The target is a Cthe-2314-like HEPN domain-containing protein from Flavobacteriaceae, possibly a single domain of it, with the sequence: MPYNKIVPPKYNETNAVLNSYFYFDQAIISTLDFALEDLTDLYNLSIEPIIKKDEFLTEQARKHPIPMDIETDEDYRLMRINQGISEQGSKINSMASFLNQVTAIYLWVIVEQTENKLINLIENTLQGNDKHNGFTDWKRRKKYFKALNVKVEGFKAYFDVLELQKFNNKAKHLGKVDKELANIKTFKGKENIPLEHVTVPIEKYLNQSYYYILELFNQVAKEIFPKKNEL

The starting design is a 76-residue minibinder with the sequence: SRSRKERKFIDELVLVVLYLNQIVRRAGFDSEIYEFAQEAAQLARNYRDSGEAKDEDLEKLREIAAALREILERAR

Modelled complex:
């Protein structure tokens, strides 16, 4: 089934590390937690009637199999019923695809804003520059973190977040799987397929984005506030 | 005779579309399914543009329908 409710990402060990350092504003992490919970809740409220309609259509398709030949009045009746099933199925598929694209686009907005909140916190704390506005592109933010000796490309979640960023870009600008996107395992074999017909792992994107941000905060904290105990 | 051949072509095209849509709803789109959809669309355009349901196009539709039925059985 391409339609599923999702579970919000769960903290396990990384928040404990951040809390132990006491050097970062917990308001940023709390804001992230609330934003991801709200996005998850909105997704689930939106997908639930689609799931129920799909269950109904699946049962109708079972009761009324597509005929192998169109010869009798019964064959035509079954054909007409299946045309109705097909039309309704196409509609809910289009709605679910739109929901997935909107969710992925806004999830990327959350990631970008959270990275910039971290950058602004560092600038205000370390340099007294309370007018820093962050960076509009990921390349500049990655360069900023690299200057702090934090290489996000090495994070466990990096390639899933990169996949999200690329999908977000194609959803906004192209509307189909191009060669670049098709090189990613999720989209392999789907080159030139419109994004409205592609299923993406929204729950994985949510979880990996959360873990990416937590790792980013942990690594930045480690570089800014070096451990005294290691000396 | 024209009406009969045209009706067979249209009926087969409808069956192909129904199989495609059922496969997509159960298992999603991939390049193989998209290629079948594009091929069926081209055959439909050939009929629309020429006004003729050609025997070779009907045979191609039947081949597509058979392939899609096999795929649908696997996706069960």
């Amino acid at each position: 089934m391409p339609y599923n409710k999702i579970v919000p990402p769960k903290y396990n060990e990384t928040n404990a590390v951040l809390n132990s350092y006491f050097y970062f504003d917990q308001a940023i992490i709390s804001t992230l937690d609330f934003a991801l919970e709200d996005l998850t809740d909105l997704y689930n409220l939106s997908i639930e009637p689609i799931i129920k309609k799909d269950e109904f259509l699946t049962e109708q398709a079972r009761k009324h199999p597509i005929p192998m030949d169109i010869e009798t009045d019964e064959d035509y009746r079954l054909m007409r019923i299946n045309q109705g099933i097909s039309e309704q199925g196409s509609k809910i598929n289009s709605m679910a695809s739109f929901l997935n694209q909107v969710t992925a686009i806004y999830l990327w907005v959350i990631v970008e804003q959270t990275e910039n909140k971290l950058i602004n916190l560092i600038e205000n704390t370390l340099q007294g520059n309370d007018k820093h506005n962050g960076f509009t592109d990921w390349k500049r933010r990655k360069k900023y973190f690299k200057a702090l000796n934090v290489k996000v490309e090495g994070f466990k979640a990096y390639f899933d977040v990169l996949e999200l960023q690329k999908f977000n870009n194609k959803a906004k600008h192209l509307g189909k799987v191009d060669k670049e996107l098709a090189n990613i395992k999720t989209f392999k074999g789907k080159e030139n397929i419109p994004l409205e017909h592609v299923t993406v792992p929204i729950e994985k994107y949510l979880n990996q984005s959360y873990y990416y941000i937590l790792e980013l905060f942990n690594q930045v904290a480690k570089e800014i506030f070096p451990k005294k105990n290691e000396l | 005779s024209r009406s009969r051949k045209e009706r067979k072509f249209i009926d087969e095209l409808v069956l192909v579309v129904l199989y495609l849509n059922q496969i997509v709803r159960r298992a999603g789109f991939d390049s193989e399914i998209y290629e079948f959809a594009q091929e069926a669309a081209q055959l439909a355009r050939n009929y629309r543009d020429s006004g003729e349901a050609k025997d070779e196009d009907l045979e191609k539709l039947r081949e597509i329908a058979a392939a899609l039925r096999e795929i649908l059985e696997r996706a069960r």

The site combines helices and loops. The binder's first helix lays V14, L15 and L18 against a largely nonpolar patch that includes target I66, I70 and M79, while binder D11, N21 and R25 make polar contacts with target Y76, S86 and D54, respectively. Beyond that helix, binder F29 and Y34 meet a second patch at target I193, P194 and H197. All structures and effects on binding described here come from computation rather than experiment. Each design adds binder mutations to the incumbent, the best design so far.

The first design carries V14T/R26L, and its predicted binding is stronger. Threonine, similar in shape to valine, keeps the packing against target M79 and Q83. Binder R26 has no stable partner, whereas leucine grazes target M1, P2 and T58. Elsewhere, binder L15 gains contact with target P67, and binder R69 with target M68. Neither mutation can be credited alone, and both pass into the new incumbent.

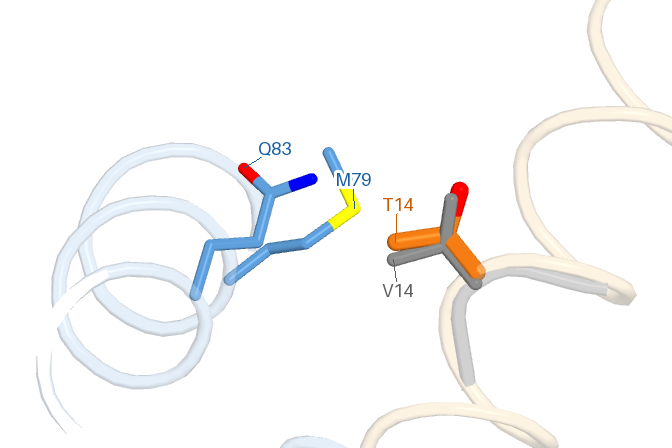
V14T is shown beside target M79 and Q83, with the old side chain gray, the new one orange and target residues blue. Throughout, dashed lines are the polar contacts of just the one model drawn; the text goes by what most predictions agree on, which may be fewer bonds.

With Y19F/L26N/D30T, predicted binding is weaker. Phenylalanine still rests on target I66 but lacks the hydroxyl that lets tyrosine hydrogen-bond to the backbone of target P67. Binder positions 26 and 30 make only glancing contacts before and after. The lost bond may contribute, though its effect is not isolated, and the incumbent stays.

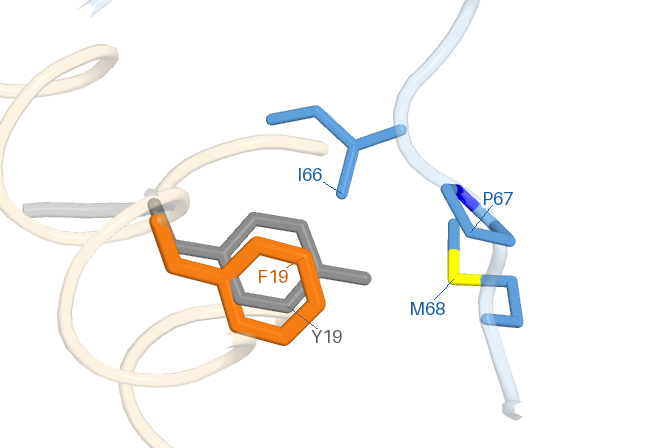
Y19F is shown with target I66, P67 and M68.

K8R/L15E/D30N makes predicted binding far weaker. The binder cannot be placed reliably, so only the old contacts are informative: binder K8 forms a salt bridge with target E71, and binder L15 lies against target P67 and I70. Putting a carboxylate on that nonpolar surface is a likelier cause than the two milder substitutions.

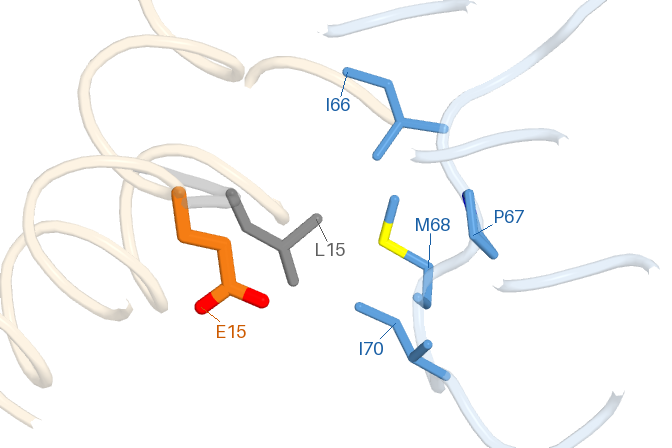
L15E is shown with target I66, P67, M68 and I70.

E12A/K54P/R76D leaves predicted binding about the same. None of the original residues engages the target consistently. The new terminal aspartate only brushes target R62, and binder R25 gains a backbone hydrogen bond with target M1, without evident benefit. These mutations are not retained.

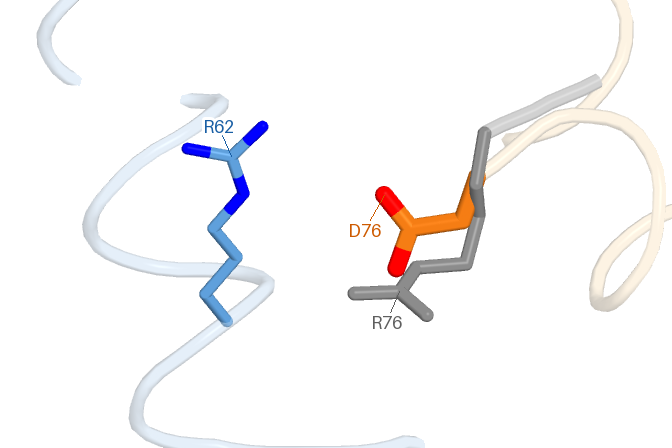
R76D is shown with target R62.

Predicted binding is far weaker for Y19M/R25E/L26V. In the incumbent, binder R25 pairs with target D54, lies against target L57 and hydrogen-bonds to target T58. Glutamate gives up these contacts and brings a negative charge close to the aspartate, a probable penalty despite its backbone bond to target M1. Methionine also loses the bond to target P67, while valine remains marginal to the interface.

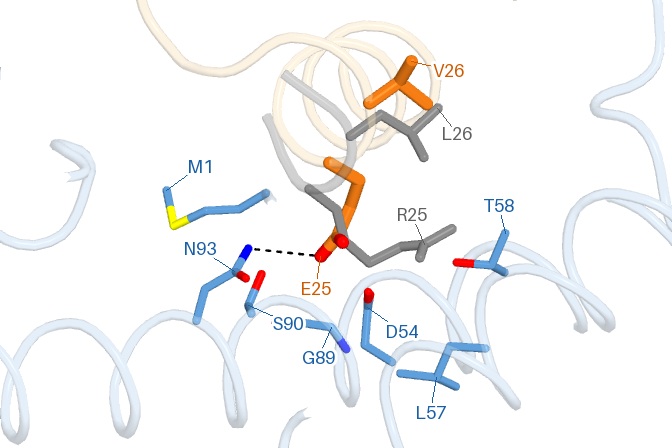
R25E/L26V is shown with target residues including M1, D54, L57 and T58.

For L18M/F29Q, predicted binding is much weaker. Both positions keep their partners: methionine meets target I66, M79, N82 and Q83, and glutamine meets target I193 and H197. These contacts do not explain the loss. Binder L15 and Y19, however, lose their interactions with target P67, which may mean that the first helix sits differently.

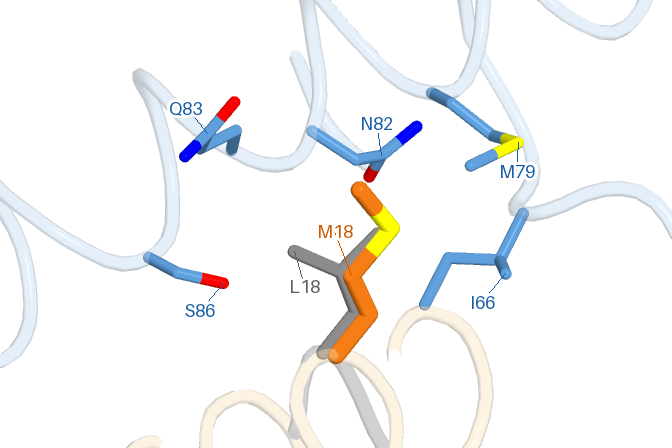
L18M is shown among target I66, M79, N82, Q83 and S86.

The design D11V/L18H/R69W has far weaker predicted binding, and no dependable bound arrangement emerges. Valine cannot reproduce the side-chain hydrogen bond from binder D11 to target Y76. Histidine puts a polar ring where leucine meets target I66 and M79, and tryptophan adds bulk where arginine meets target M68. Any of these could contribute.

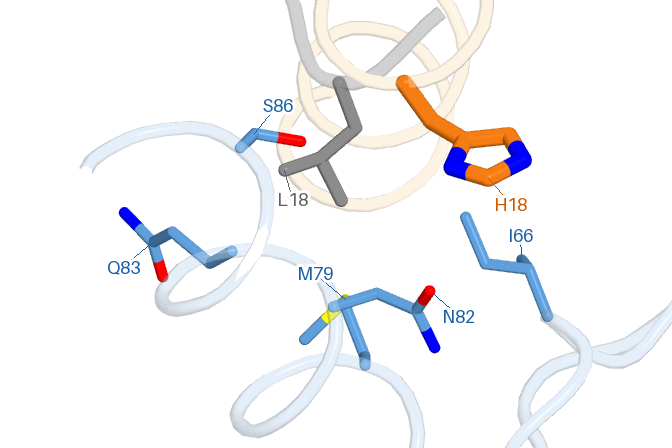
L18H is shown with target I66, M79, N82, Q83 and S86.

L26I/R69G gives weaker predicted binding. Isoleucine loses the light contacts with target M1, P2 and T58, and glycine has no side chain to set against target M68. The bond from binder Y19 to target P67 also disappears. Reduced packing is a plausible cause, and glycine may additionally loosen the binder's third helix.

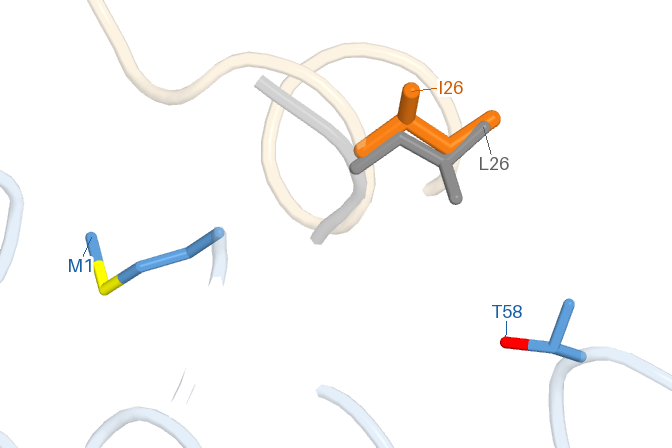
L26I is shown near target M1 and T58.

With S31A/A65K/A75V, predicted binding becomes stronger. Alanine at position 31 gives up the hydrogen bonds to the backbone of target G189, and position 75 stays out of the interface. Lysine at position 65 reaches from the third helix where alanine cannot, bonding to the backbone of target M68 and forming a salt bridge with target D69. This new attachment is the likeliest source of the gain, although it is not tested alone. All three mutations join the incumbent.

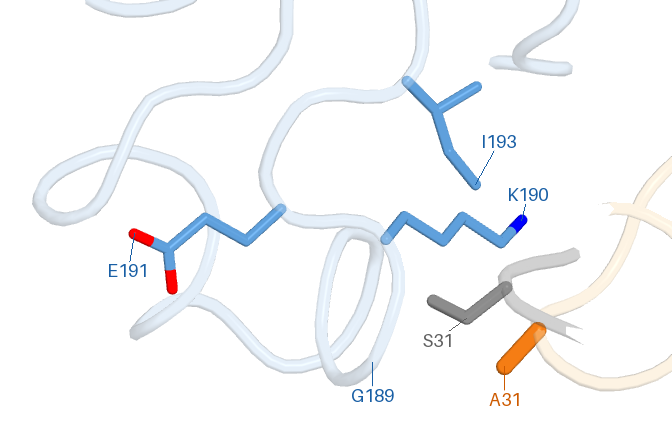
S31A is shown with target G189, K190, E191 and I193.

L15M/N21M/A31S yields far weaker predicted binding. Methionine at position 15 keeps target D69 and I70 but loses target P67, and methionine at position 21 replaces the hydrogen bond to target S86 with simple packing. Serine recovers the bonds to target G189, which apparently cannot offset the changes along the first helix.

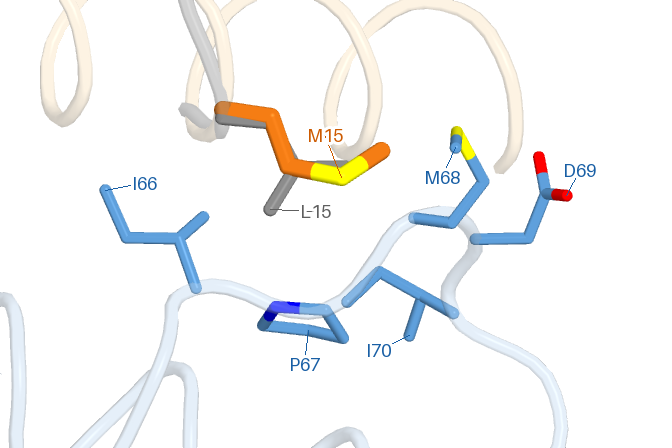
L15M is shown beside the target loop from I66 to I70.

Predicted binding is much weaker with E12R/L15Q/F29Q. Arginine removes a negative charge from the vicinity of target D69 but finds no lasting partner, and binder K65 loses its salt bridge. Glutamine at position 15 contacts target I70 and M79 and bonds to the backbone of target P67, while binder Y19 ceases to do so. Glutamine at position 29 touches target I193 as well as H197. Polar amides may simply suit these two packing positions poorly.

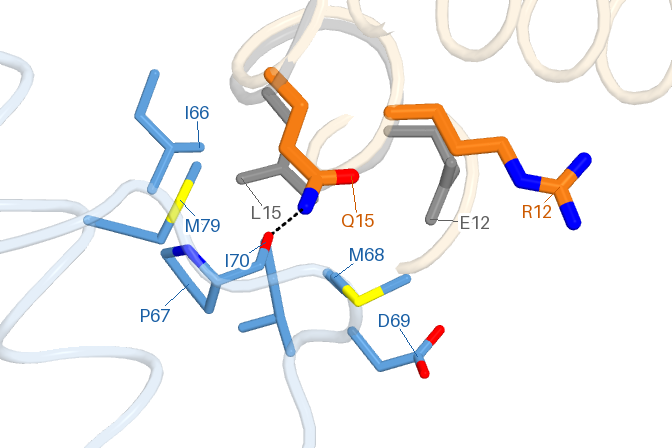
L15Q/E12R is shown with target residues including P67, D69, I70 and M79.

After L18I/Y19H/L26Y, predicted binding is essentially unchanged. Isoleucine keeps leucine's partners except target M79, which binder L15 now reaches. Histidine stays against target I66 without the bond to target P67, suggesting that this bond is dispensable in some settings. Tyrosine at position 26 makes a backbone hydrogen bond with target M1. Gains and losses may cancel, and the incumbent stands.

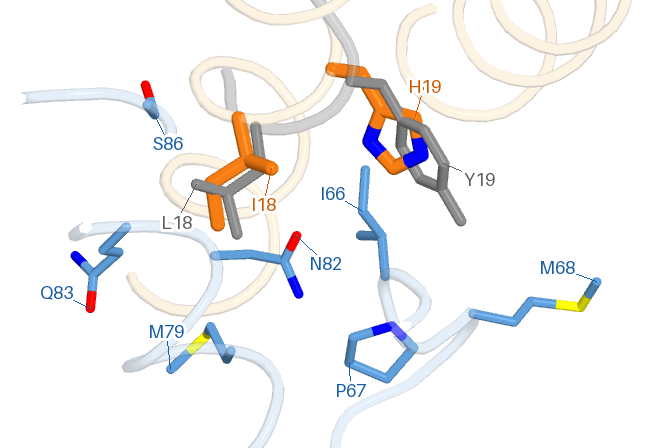
L18I/Y19H is shown with target residues including I66, P67, M79, N82 and Q83.

Q22E/F29M/E59A produces stronger predicted binding. Glutamate exchanges glutamine's packing on target I66 for slight contact with target A61, I66 and I85. Methionine spans target I193 and H197, where the incumbent's phenylalanine meets only the histidine, so a flexible nonpolar chain may fit this patch better. Binder position 59 remains outside the interface, and binder L26 gains a backbone bond with target M1. The contributions cannot be separated, and this design becomes the incumbent.

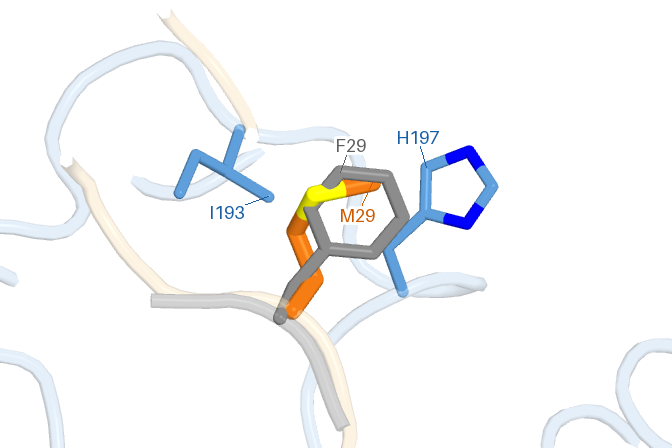
F29M is shown with target I193 and H197.

For R7F/E22L/K65L, predicted binding is far weaker. Leucine at position 22 restores packing on target I66, but phenylalanine loses arginine's hydrogen bond to target Y76. Leucine at position 65 loses both the bond to target M68 and the salt bridge with target D69. Neither of these last two replacements finds a partner, suggesting that the positions need long polar side chains.

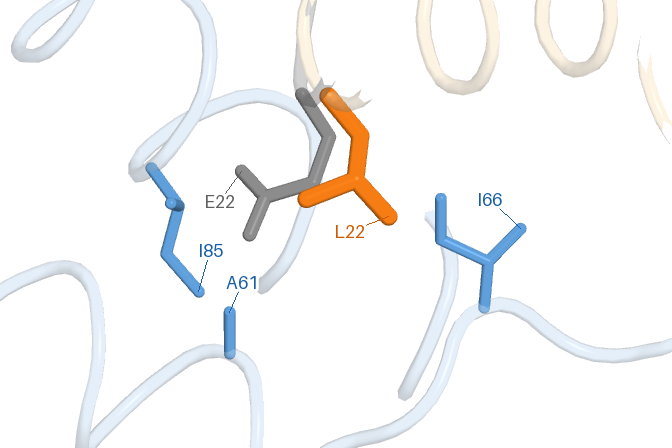
E22L is shown with target A61, I66 and I85.

L18Y/V24M/R25S results in much weaker predicted binding. Tyrosine adds packing on target S86 and bonds to the backbones of target M79 and Q83, yet binder D11, T14 and L15 all lose interactions, as though the larger ring displaces the helix. Serine forfeits arginine's hold on target D54, L57 and T58, and methionine only skims target N93 and H197. More contacts at one position need not improve the whole interface.

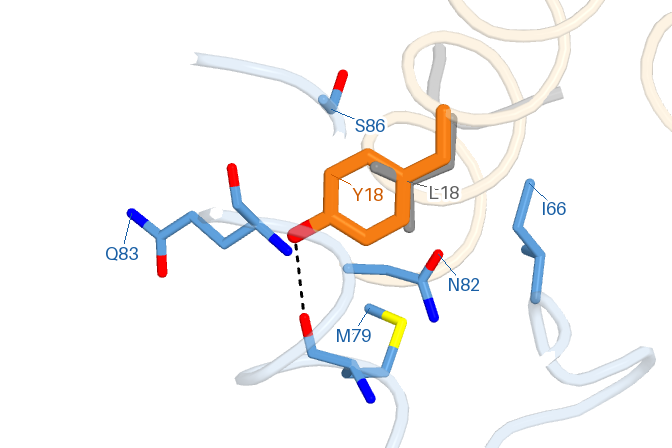
L18Y is shown among target I66, M79, N82, Q83 and S86.

Predicted binding holds roughly steady with K8E/R69L/L72I. Binder positions 8 and 72 shed only faint contacts. Leucine lies against target M68 just as arginine does, which suggests, alongside the earlier glycine variant, that position 69 contributes through packing more than charge. The incumbent is kept.

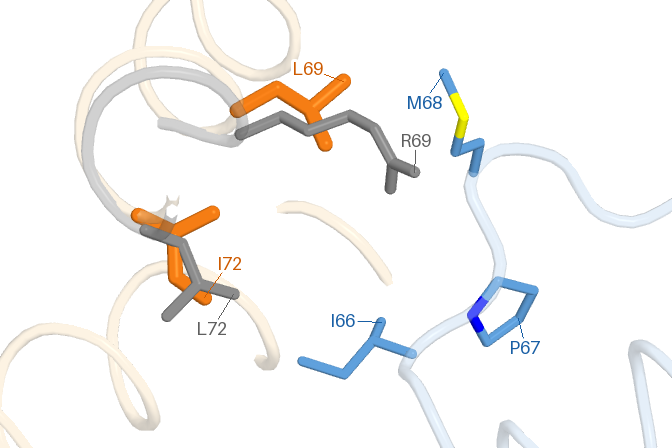
R69L/L72I is shown with target I66, P67 and M68.

L18S/V24I/M29T leads to weaker predicted binding. Serine retains only target I66 among leucine's partners, and threonine keeps target I193 but loses H197. Position 24 remains peripheral. Binder T14 also loses its packing, and binder N21 its hydrogen bond to target S86. The shorter, polar side chains probably leave both patches underfilled.

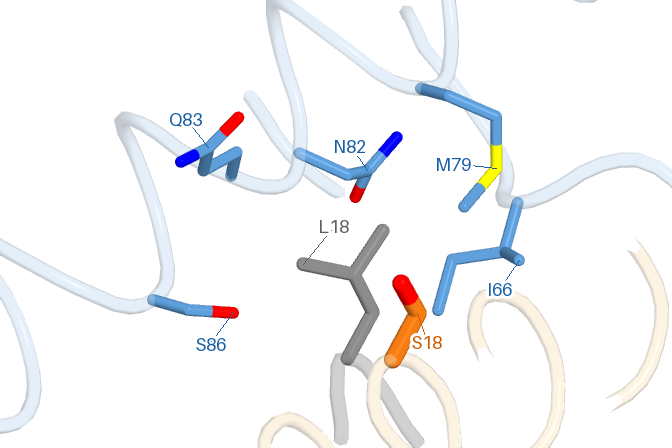
L18S is shown with target I66, M79, N82, Q83 and S86.

A66Q/R74A makes no appreciable difference to predicted binding. Both positions lie in the binder's third helix and lack persistent target contacts before and after mutation. Neither change is carried forward.

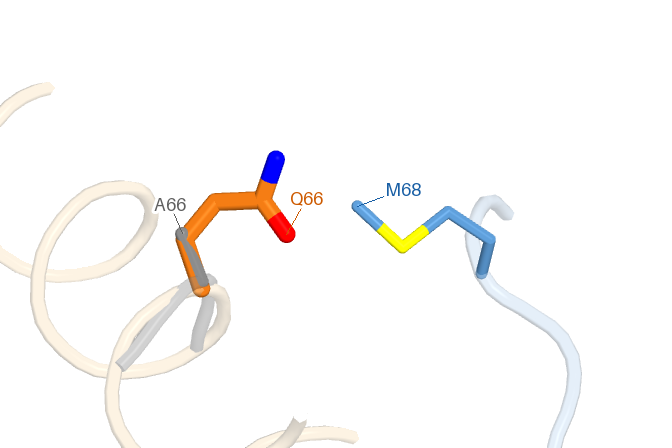
A66Q is shown with target M68.

The best design overall carries V14T/Q22E/R26L/F29M/S31A/E59A/A65K/A75V. Its interface is confidently modelled, and its predicted binding is far stronger than that of the starting design. Its sequence is: SRSRKERKFIDELTLVVLYLNEIVRLAGMDAEIYEFAQEAAQLARNYRDSGEAKDEDLAKLREIKAALREILERVR

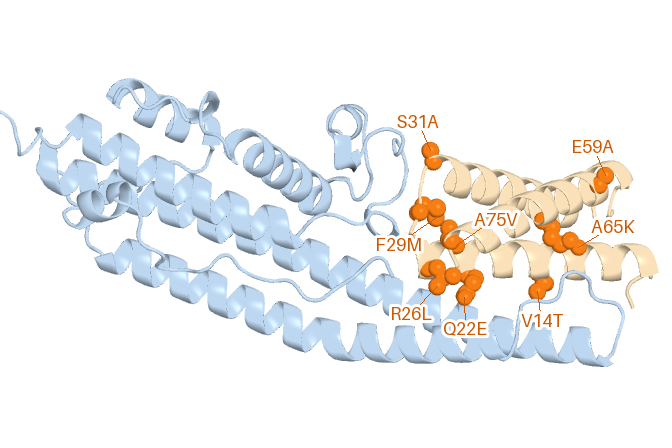
The final complex is shown with the target pale blue, the binder pale orange and side chains that differ from the start as orange spheres.

Because mutations are always tested in groups, the preferences of individual positions are inferences. The predictions favor an interface carried by the binder's first helix, with leucine at position 15 against target P67 and I70, and leucine, or perhaps isoleucine, at position 18 against target I66, N82 and Q83. Around this core they favor keeping the polar contacts: binder R7 and D11 to target Y76, binder N21 to target S86, and binder R25 to target D54 and T58. An aromatic ring at position 19 covers target I66, with tyrosine also reaching the backbone of target P67.

Outside that helix, the predictions favor a nonpolar residue such as methionine at position 29, which joins binder Y34 on the patch around target I193. They also favor lysine at position 65 opposite target D69, and enough side chain at position 69 to meet target M68. The bonds from binder S31 to target G189 appear expendable. The predictions disfavor designs that put polar residues or methionine at position 15, rings, methionine or serine at position 18, or polar residues at position 29, as well as those that remove the positive charges facing target D54 and D69.